# Substitutions in a minibinder against a CHC2-type zinc finger protein

The target was a zinc finger CHC2-type domain-containing protein from Alphaproteobacteria. Its site was a largely helical surface, with hydrophobic side chains bordered by arginines, glutamines and neighboring loops.

Target sequence: MTTDRFQTVSQFVQPLLFSLISRLLPSGRREGRYWVALNPTRADRKRGSFKVNLMTGAWRDYATGDGGGDVISLYAYVYGLKQSQALGLIEQQAGISNDR

Starting binder, 71 residues: DEEEEEEERELIEYLAKGVVEALYAAEDGNIKYAKKVKGAIEDFMKVASDEEKKILKPLLKLVEIIIKAAQ

This is the structural model for those sequences.
């Protein structure tokens, strides 16, 4: 039963991944299936080391080795949030929050 | 080449699936999701290839119709 929320989020969030990623990292650019951007959590001055997969939300900073497997972890990382907080934020941005 | 074409189709397919989900959500009284899908198509249009735009334009029109019909 604990998987219904994740399944719902995956179903409704996946079509919005490009929007969620590009709005989080507005100075990036599309390179195929990747969004390539500066890492906003550090003094990153060279675009090219921080990449987000636009199909999955998986991400990596190749300069530091930081990474994660989905857009929830990306939002948590960039905003400095707990995973549960990032999930709630993404639900609200996707228009699927159950808070109302 | 084949992988690049599959990537373009997969990104478009995610957006198209979003339009289908937006229709069902709007029928349940939630047009918020449809508006987010519209925004996502608009965002992707800014970086889409010419071939991708050929499919995105009718998808955008369809989601606009869904929103109008539900208001």
């Amino acid at each position: 039963m604990t998987t219904d929320r994740f399944q719902t989020v995956s179903q409704f969030v996946q079509p919005l991944l490009f929007s969620l990623i590009s709005r989080l990292l507005p100075s990036g650019r599309r390179e195929g299936r990747y969004w390539v951007a500066l890492n906003p959590t550090r003094a990153d001055r060279k675009r090219g080391s921080f990449k987000v997969n636009l199909m999955t939300g998986a991400w990596r900073d190749y300069a530091t080795g930081d990474g994660g497997g989905d857009v929830i972890s990306l939002y948590a990382y960039v905003y400095g949030l707990k995973q549960s907080q990032a999930l709630g934020l993404i639900e609200q941005q996707a228009g699927i929050s159950n808070d109302r | 080449d084949e992988e690049e074409e599959e990537e373009e189709r997969e990104l478009i397919e995610y957006l198209a699936k979003g339009v289908v989900e937006a229709l069902y959500a709007a029928e349940d009284g939630n047009i918020k999701y449809a508006k987010k899908v519209k925004g996502a198509i608009e965002d992707f249009m800014k970086v889409a290839s010419d071939e991708e735009k050929k499919i995105l334009k009718p998808l955008l029109k369809l989601v606009e119709i869904i929103i109008k019909a539900a208001q």

All structures and binding outcomes described here were computed, and none was measured.

In the starting model, binder helix 1 ran past target R33, L54, M55, Q14, Q11 and F12. Helix 2 lay across target F12, L16 and F18 and reached S19, R23 and R30, while helix 3 contributed a salt bridge to target R30. Each mutant was built on and compared with the reference, meaning the best design so far. Substitutions always refer to the binder.

## 1. V47K

With V47K, predicted binding was far weaker than for the starting design. Binder V47, on helix 2, had rested against target F18 and R30 and made a backbone hydrogen bond to R30. The mutant could not be placed reliably and was dropped. Lysine probably suited neither the aromatic ring nor the positive arginine.

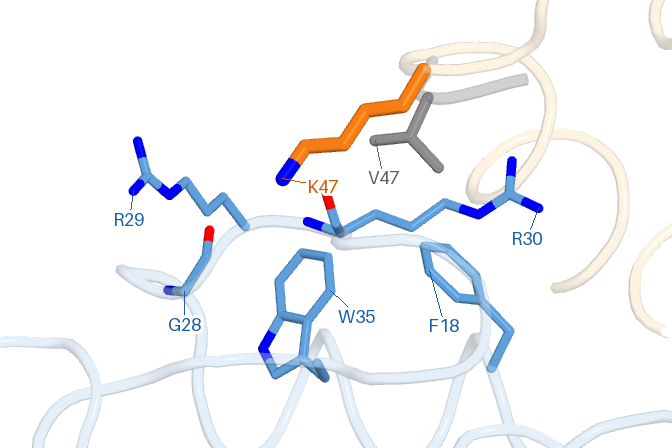
V47K overlaid on the reference pose, with the old side chain in gray, the new one in orange and target residues, including F18 and R30, in blue. These views use one predicted model apiece and draw its polar contacts as dashes; the text goes by what most predictions agree on, which may be fewer bonds.

## 2. D43L

D43L was predicted to be strongly deleterious. Binder D43, on helix 2, had touched target F18, hydrogen-bonded to S19 and formed a salt bridge with R23. Leucine is similar in size but can make neither polar interaction, which may explain why no dependable complex emerged.

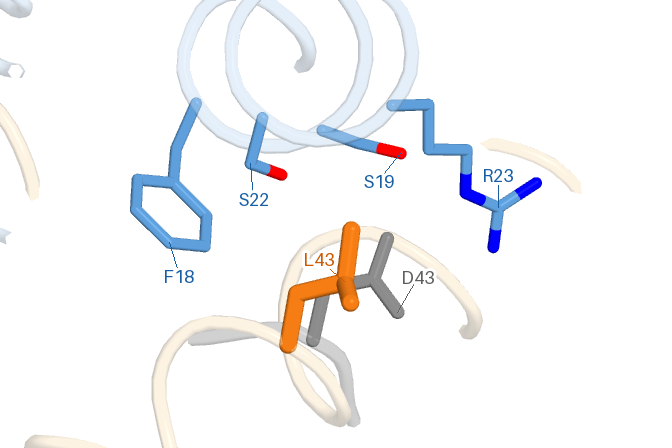
D43L superimposed on the reference pose beside target F18, S19 and R23.

## 3. E3D/D43Y/F44E/E52W

The E3D/D43Y/F44E/E52W mutant scored far below the reference. Binder E3 had no persistent partner, but D43 had engaged target S19 and R23, F44 had covered target F18 and R30, and E52 had paired with that same arginine. The binding mode became uncertain, and the damage could not be assigned to any one substitution.

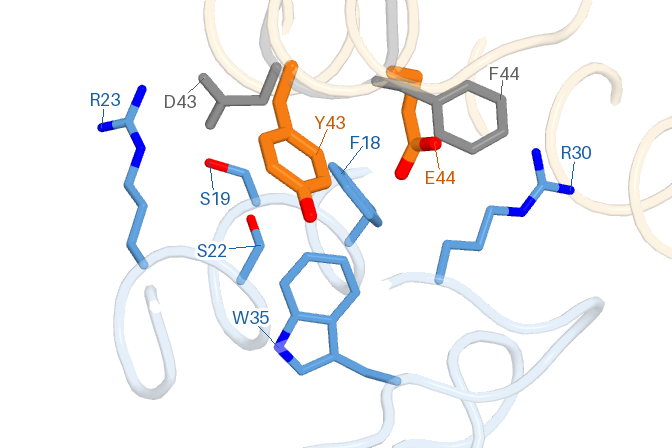
D43Y and F44E overlaid on the reference pose near target F18, S19, R23 and R30.

## 4. E7A

E7A was predicted to be neutral and was not kept. On helix 1, binder E7 had formed a salt bridge with target R33, and alanine still touched that arginine without the charge. The ion pair apparently added little, as is common when both partners can be solvated instead.

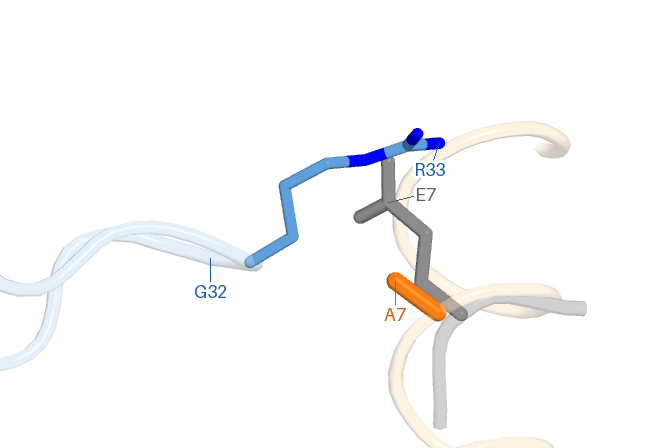
E7A beside target G32 and R33.

## 5. N30L/Y33I/F44W/V47Y

Predicted binding was much weaker for N30L/Y33I/F44W/V47Y. Binder N30, in a loop, had only grazed target G95. Binder Y33 had nestled among target F12, L16 and I96 and hydrogen-bonded to the F12 backbone, while binder F44 and V47 had shared target F18 and R30. No credible placement remained. Lost tyrosine contacts or crowding by the larger aromatics were plausible causes, but neither was isolated.

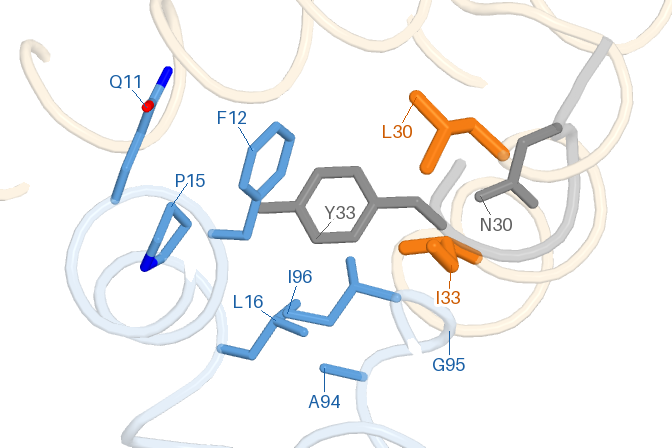
Y33I and N30L laid over the reference pose with target F12, L16, G95 and I96.

## 6. G39E

G39E scored level with the reference, which stayed in place. Binder G39, on helix 2, had scarcely reached target R23, whereas glutamate lay against it and formed a salt bridge. The cost of desolvating and ordering a flexible side chain may have offset the attraction.

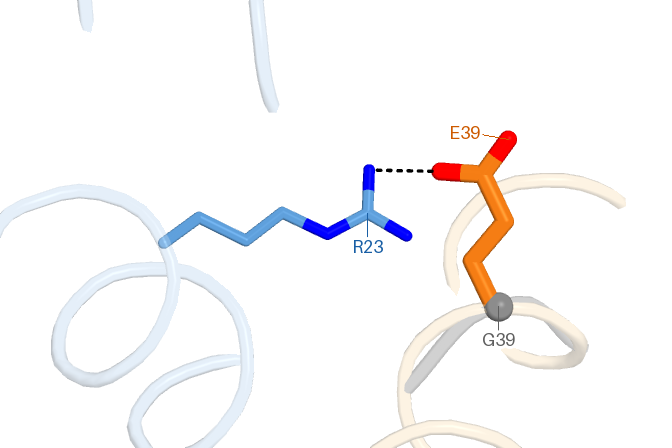
G39E next to target R23.

## 7. L11Y

L11Y left predicted binding essentially unchanged and was not carried forward. Binder L11, on helix 1, had contacted target L54 and M55. Tyrosine instead met target L17, F18 and M55 and hydrogen-bonded to the backbone of P15, L17 and F18. Elsewhere, binder E21 lost its packing against target Q11, so the new contacts seemed to be an exchange with no net gain.

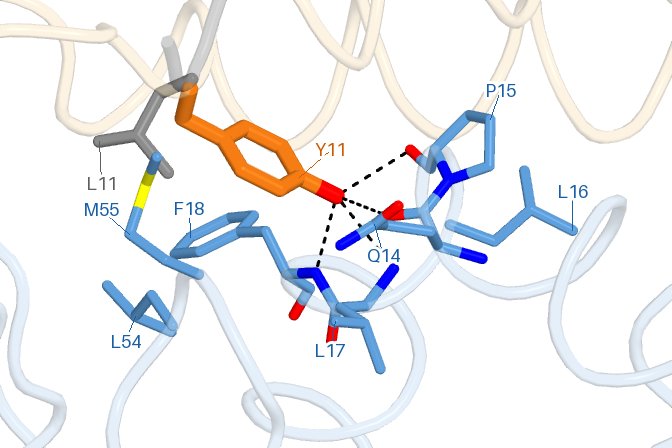
L11Y among target P15, L17, F18, L54 and M55.

## 8. G18V/E21L/Y33Q/G39D

Together, G18V/E21L/Y33Q/G39D were predicted to be highly deleterious. Binder V18 made fuller contact with target P15, and L21 lay on target F12 and P15 without glutamate's hydrogen bond to Q11. Binder Q33 still touched target F12 but lost the backbone hydrogen bond and the contacts with L16 and I96. Binder D39 found no stable partner.

Binder E10, L11 and K32 also parted from target M55, L54 and G95, respectively. Removing the tyrosine ring was a reasonable suspect for this broad loosening, although the other substitutions could have contributed.

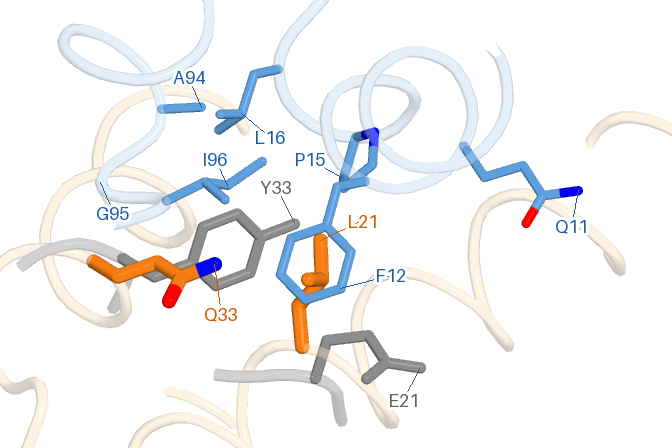
Y33Q and E21L with target Q11, F12, P15, L16 and I96.

## 9. D43K

D43K scored far below the reference. It put a positive charge where aspartate had bonded to target S19 and R23, and the prediction gave no trustworthy arrangement. Repulsion was possible, but the result with uncharged leucine suggested that losing aspartate was damaging enough.

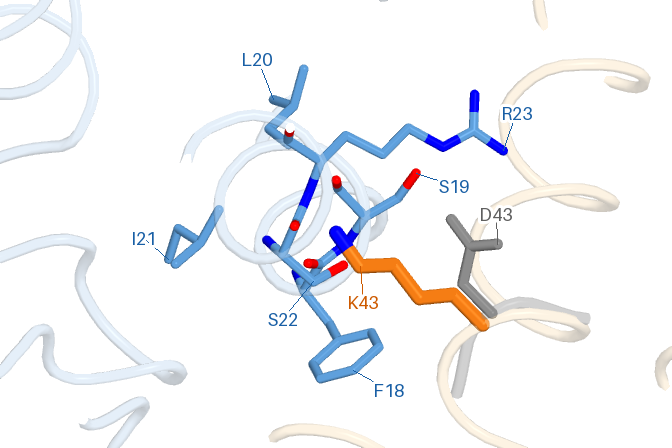
D43K superimposed on the reference pose near target F18, S19 and R23.

## 10. Y14S

Predicted binding was stronger with Y14S, and this mutant became the reference. Binder Y14, on helix 1, had leaned on target Q14 and M55 and hydrogen-bonded to Q14. Serine kept a hydrogen bond to that glutamine and gave up the packing. The contacts alone did not explain the gain, though a smaller side chain may have let the helix settle more comfortably.

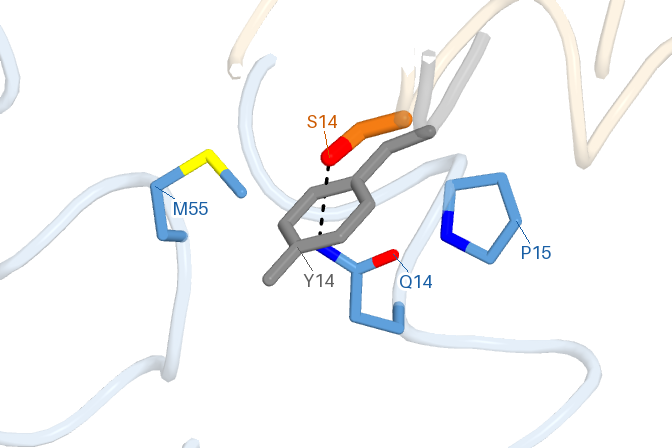
Y14S beside target Q14, P15 and M55.

## 11. D43N

On the new Y14S reference, D43N was predicted to be severely deleterious. Asparagine preserves aspartate's shape and could in principle hydrogen-bond to target S19, but it cannot form the salt bridge with target R23. That so conservative a change left no reliable complex pointed to the negative charge as important.

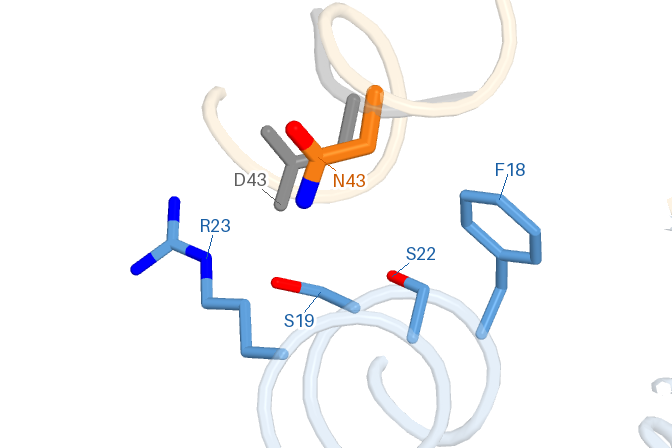
D43N overlaid on the reference pose with target F18, S19 and R23.

## 12. E21T/K32Q/Y33P/V47Q

E21T/K32Q/Y33P/V47Q made predicted binding far weaker. Binder E21 had contacted target Q11 and F12, and binder K32 target G95. Binder Y33 and V47 had covered the patches around target L16 and F18, respectively. The mutant had no well-defined position on the target. Proline could have distorted helix 2 as well as removing the ring, but its effect was not separable from the rest.

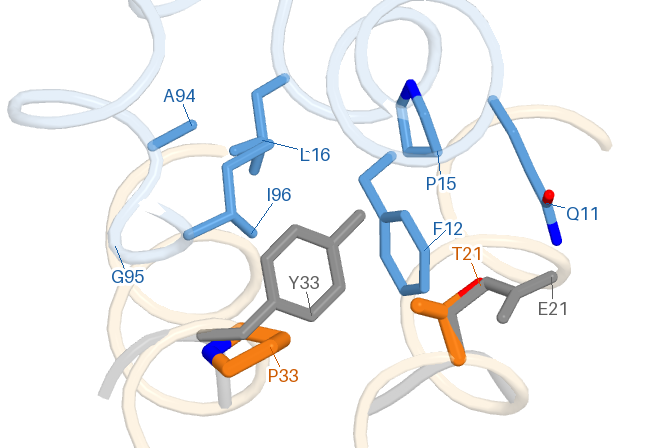
Y33P and E21T laid over the reference pose near target Q11, F12, L16 and I96.

## 13. E21L

E21L alone was predicted to be beneficial and joined Y14S in the reference. On helix 1, leucine retained the packing against target Q11 and F12 without the hydrogen bond to Q11. The backbone hydrogen bond between binder V47 and target R30 also disappeared. A nonpolar side chain probably suited the target F12 ring better than a carboxylate did. The same substitution had been part of mutant 8, showing how a poorly scoring combination can conceal a useful change.

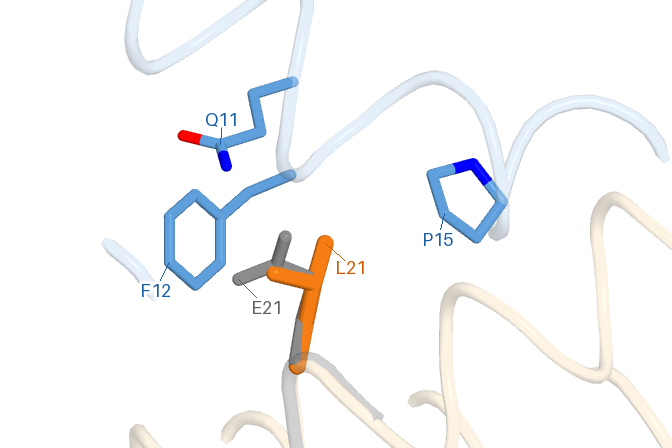
E21L against target Q11, F12 and P15.

## 14. D43A

The D43A mutant scored far below the Y14S/E21L reference. Alanine removed the carboxylate that had bonded to target S19 and R23, and no convincing complex was found. Alanine favors helices and is unlikely to clash, so the missing polar interactions were the likeliest cause.

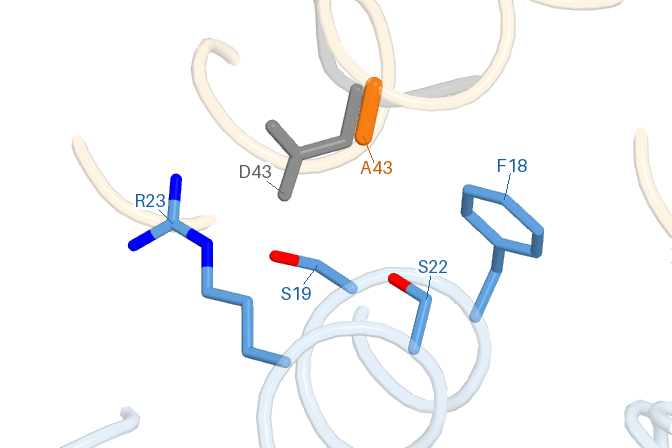
D43A superimposed on the reference pose alongside target F18, S19 and R23.

## 15. L21F/Y33M/D43E/E52Y

For L21F/Y33M/D43E/E52Y, predicted binding was much weaker. The substitutions replaced binder L21 and Y33 around target F12, along with the binder's salt-bridge partners for target R23 and R30. The mutant's placement was unresolved. Glutamate kept the charge at binder position 43 with a longer reach, but the accompanying changes left open whether it would be tolerated alone.

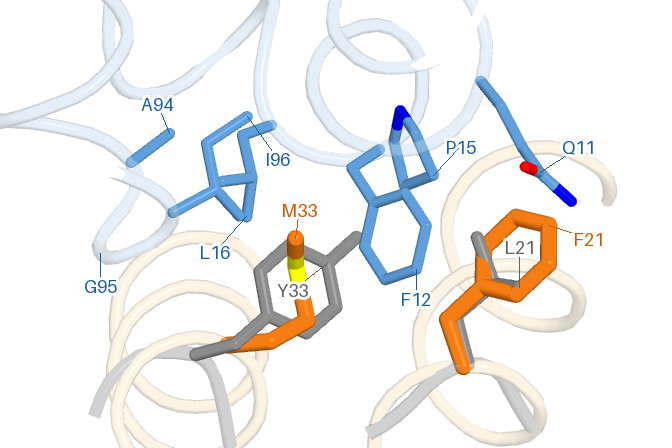
Y33M and L21F overlaid on the reference pose with target Q11, F12, L16 and I96.

## 16. K36A

K36A was neutral in the prediction and was not retained. Binder K36, on helix 2, had lain along target L16, Q93 and A94. Alanine kept the L16 and A94 contacts, suggesting that neither the charge nor the reach to target Q93 mattered much.

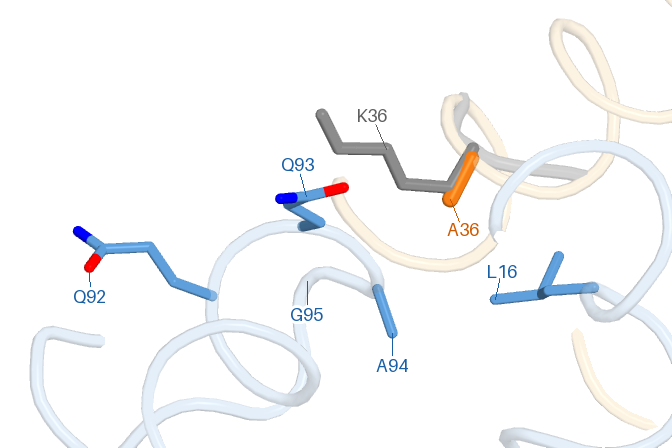
K36A near target L16, Q93 and A94.

## 17. K17R

K17R scored about the same as the reference and was set aside. Binder K17, on helix 1, had only brushed target Q14 and P15. Arginine hydrogen-bonded to target Q14, and binder L11 picked up contact with target L54. The new bond may simply have replaced one to water.

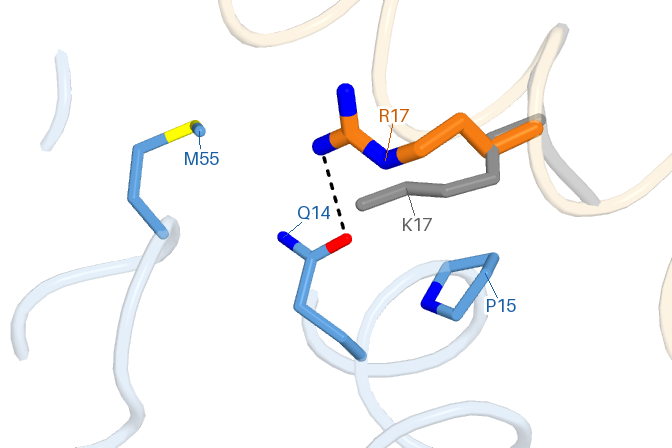
K17R with target Q14, P15 and M55.

## 18. E7I/L11F/G39R/I65A

E7I/L11F/G39R/I65A scored above the reference and replaced it. Binder I7 stayed against target G32 and R33 without the salt bridge. Binder F11 spread across target R30, R33, L54 and M55, where leucine had touched only M55. Binder R39 lay against target R23 despite their like charges, and position 65, on helix 3, had no lasting target contact before or after. Binder V47 regained its backbone hydrogen bond to target R30.

The broader packing of phenylalanine offered a plausible explanation, but none of these substitutions was tested alone.

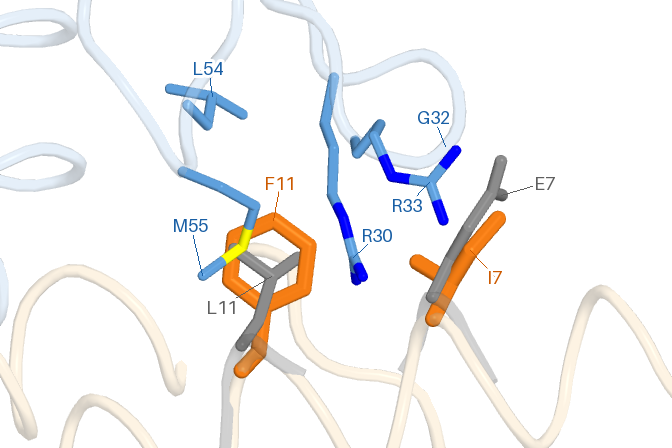
L11F and E7I among target R30, G32, R33, L54 and M55.

## The final design and the target's preferences

The best design carried E7I/L11F/Y14S/E21L/G39R/I65A. It scored far above the start, and its interface was predicted with confidence.

Final sequence: DEEEEEIEREFIESLAKGVVLALYAAEDGNIKYAKKVKRAIEDFMKVASDEEKKILKPLLKLVEAIIKAAQ

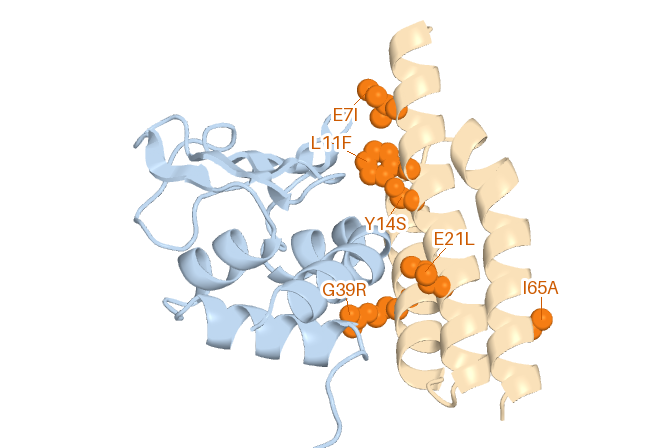
The whole final complex, with the target in pale blue, the binder in pale orange and side chains that differ from the start as orange spheres.

The predictions most clearly favored aspartate at binder position 43, facing target S19 and R23. Leucine, lysine, asparagine and alanine each weakened predicted binding sharply. Nearby, target F18 and R30 were covered by binder F44 and V47, with binder E52 supplying a countercharge, and valine was strongly preferred to lysine at 47. Binder Y33, V37 and A40 covered target L16, and the tyrosine also reached target F12 and I96. Every mutant that changed binder Y33, F44 or E52 scored poorly, so the predictions favored keeping those aromatic rings and that acid, though the evidence came only from combinations.

Helix 1 offered more room for change. The predictions favored a small hydrogen-bonding serine at binder position 14, opposite target Q14, and a hydrophobic leucine at 21, beside target F12. Isoleucine at binder position 7 and phenylalanine at 11, near target R33, were supported only as part of a group.

Extra polar contacts from binder positions 11, 17 and 39 brought no predicted gain on their own, and the charges at 7 and 36 were dispensable. Overall, the predictions favored refining size and hydrophobic fit along helix 1, while avoiding the loss of D43, a lysine at 47 or wholesale changes to the binding face of helix 2.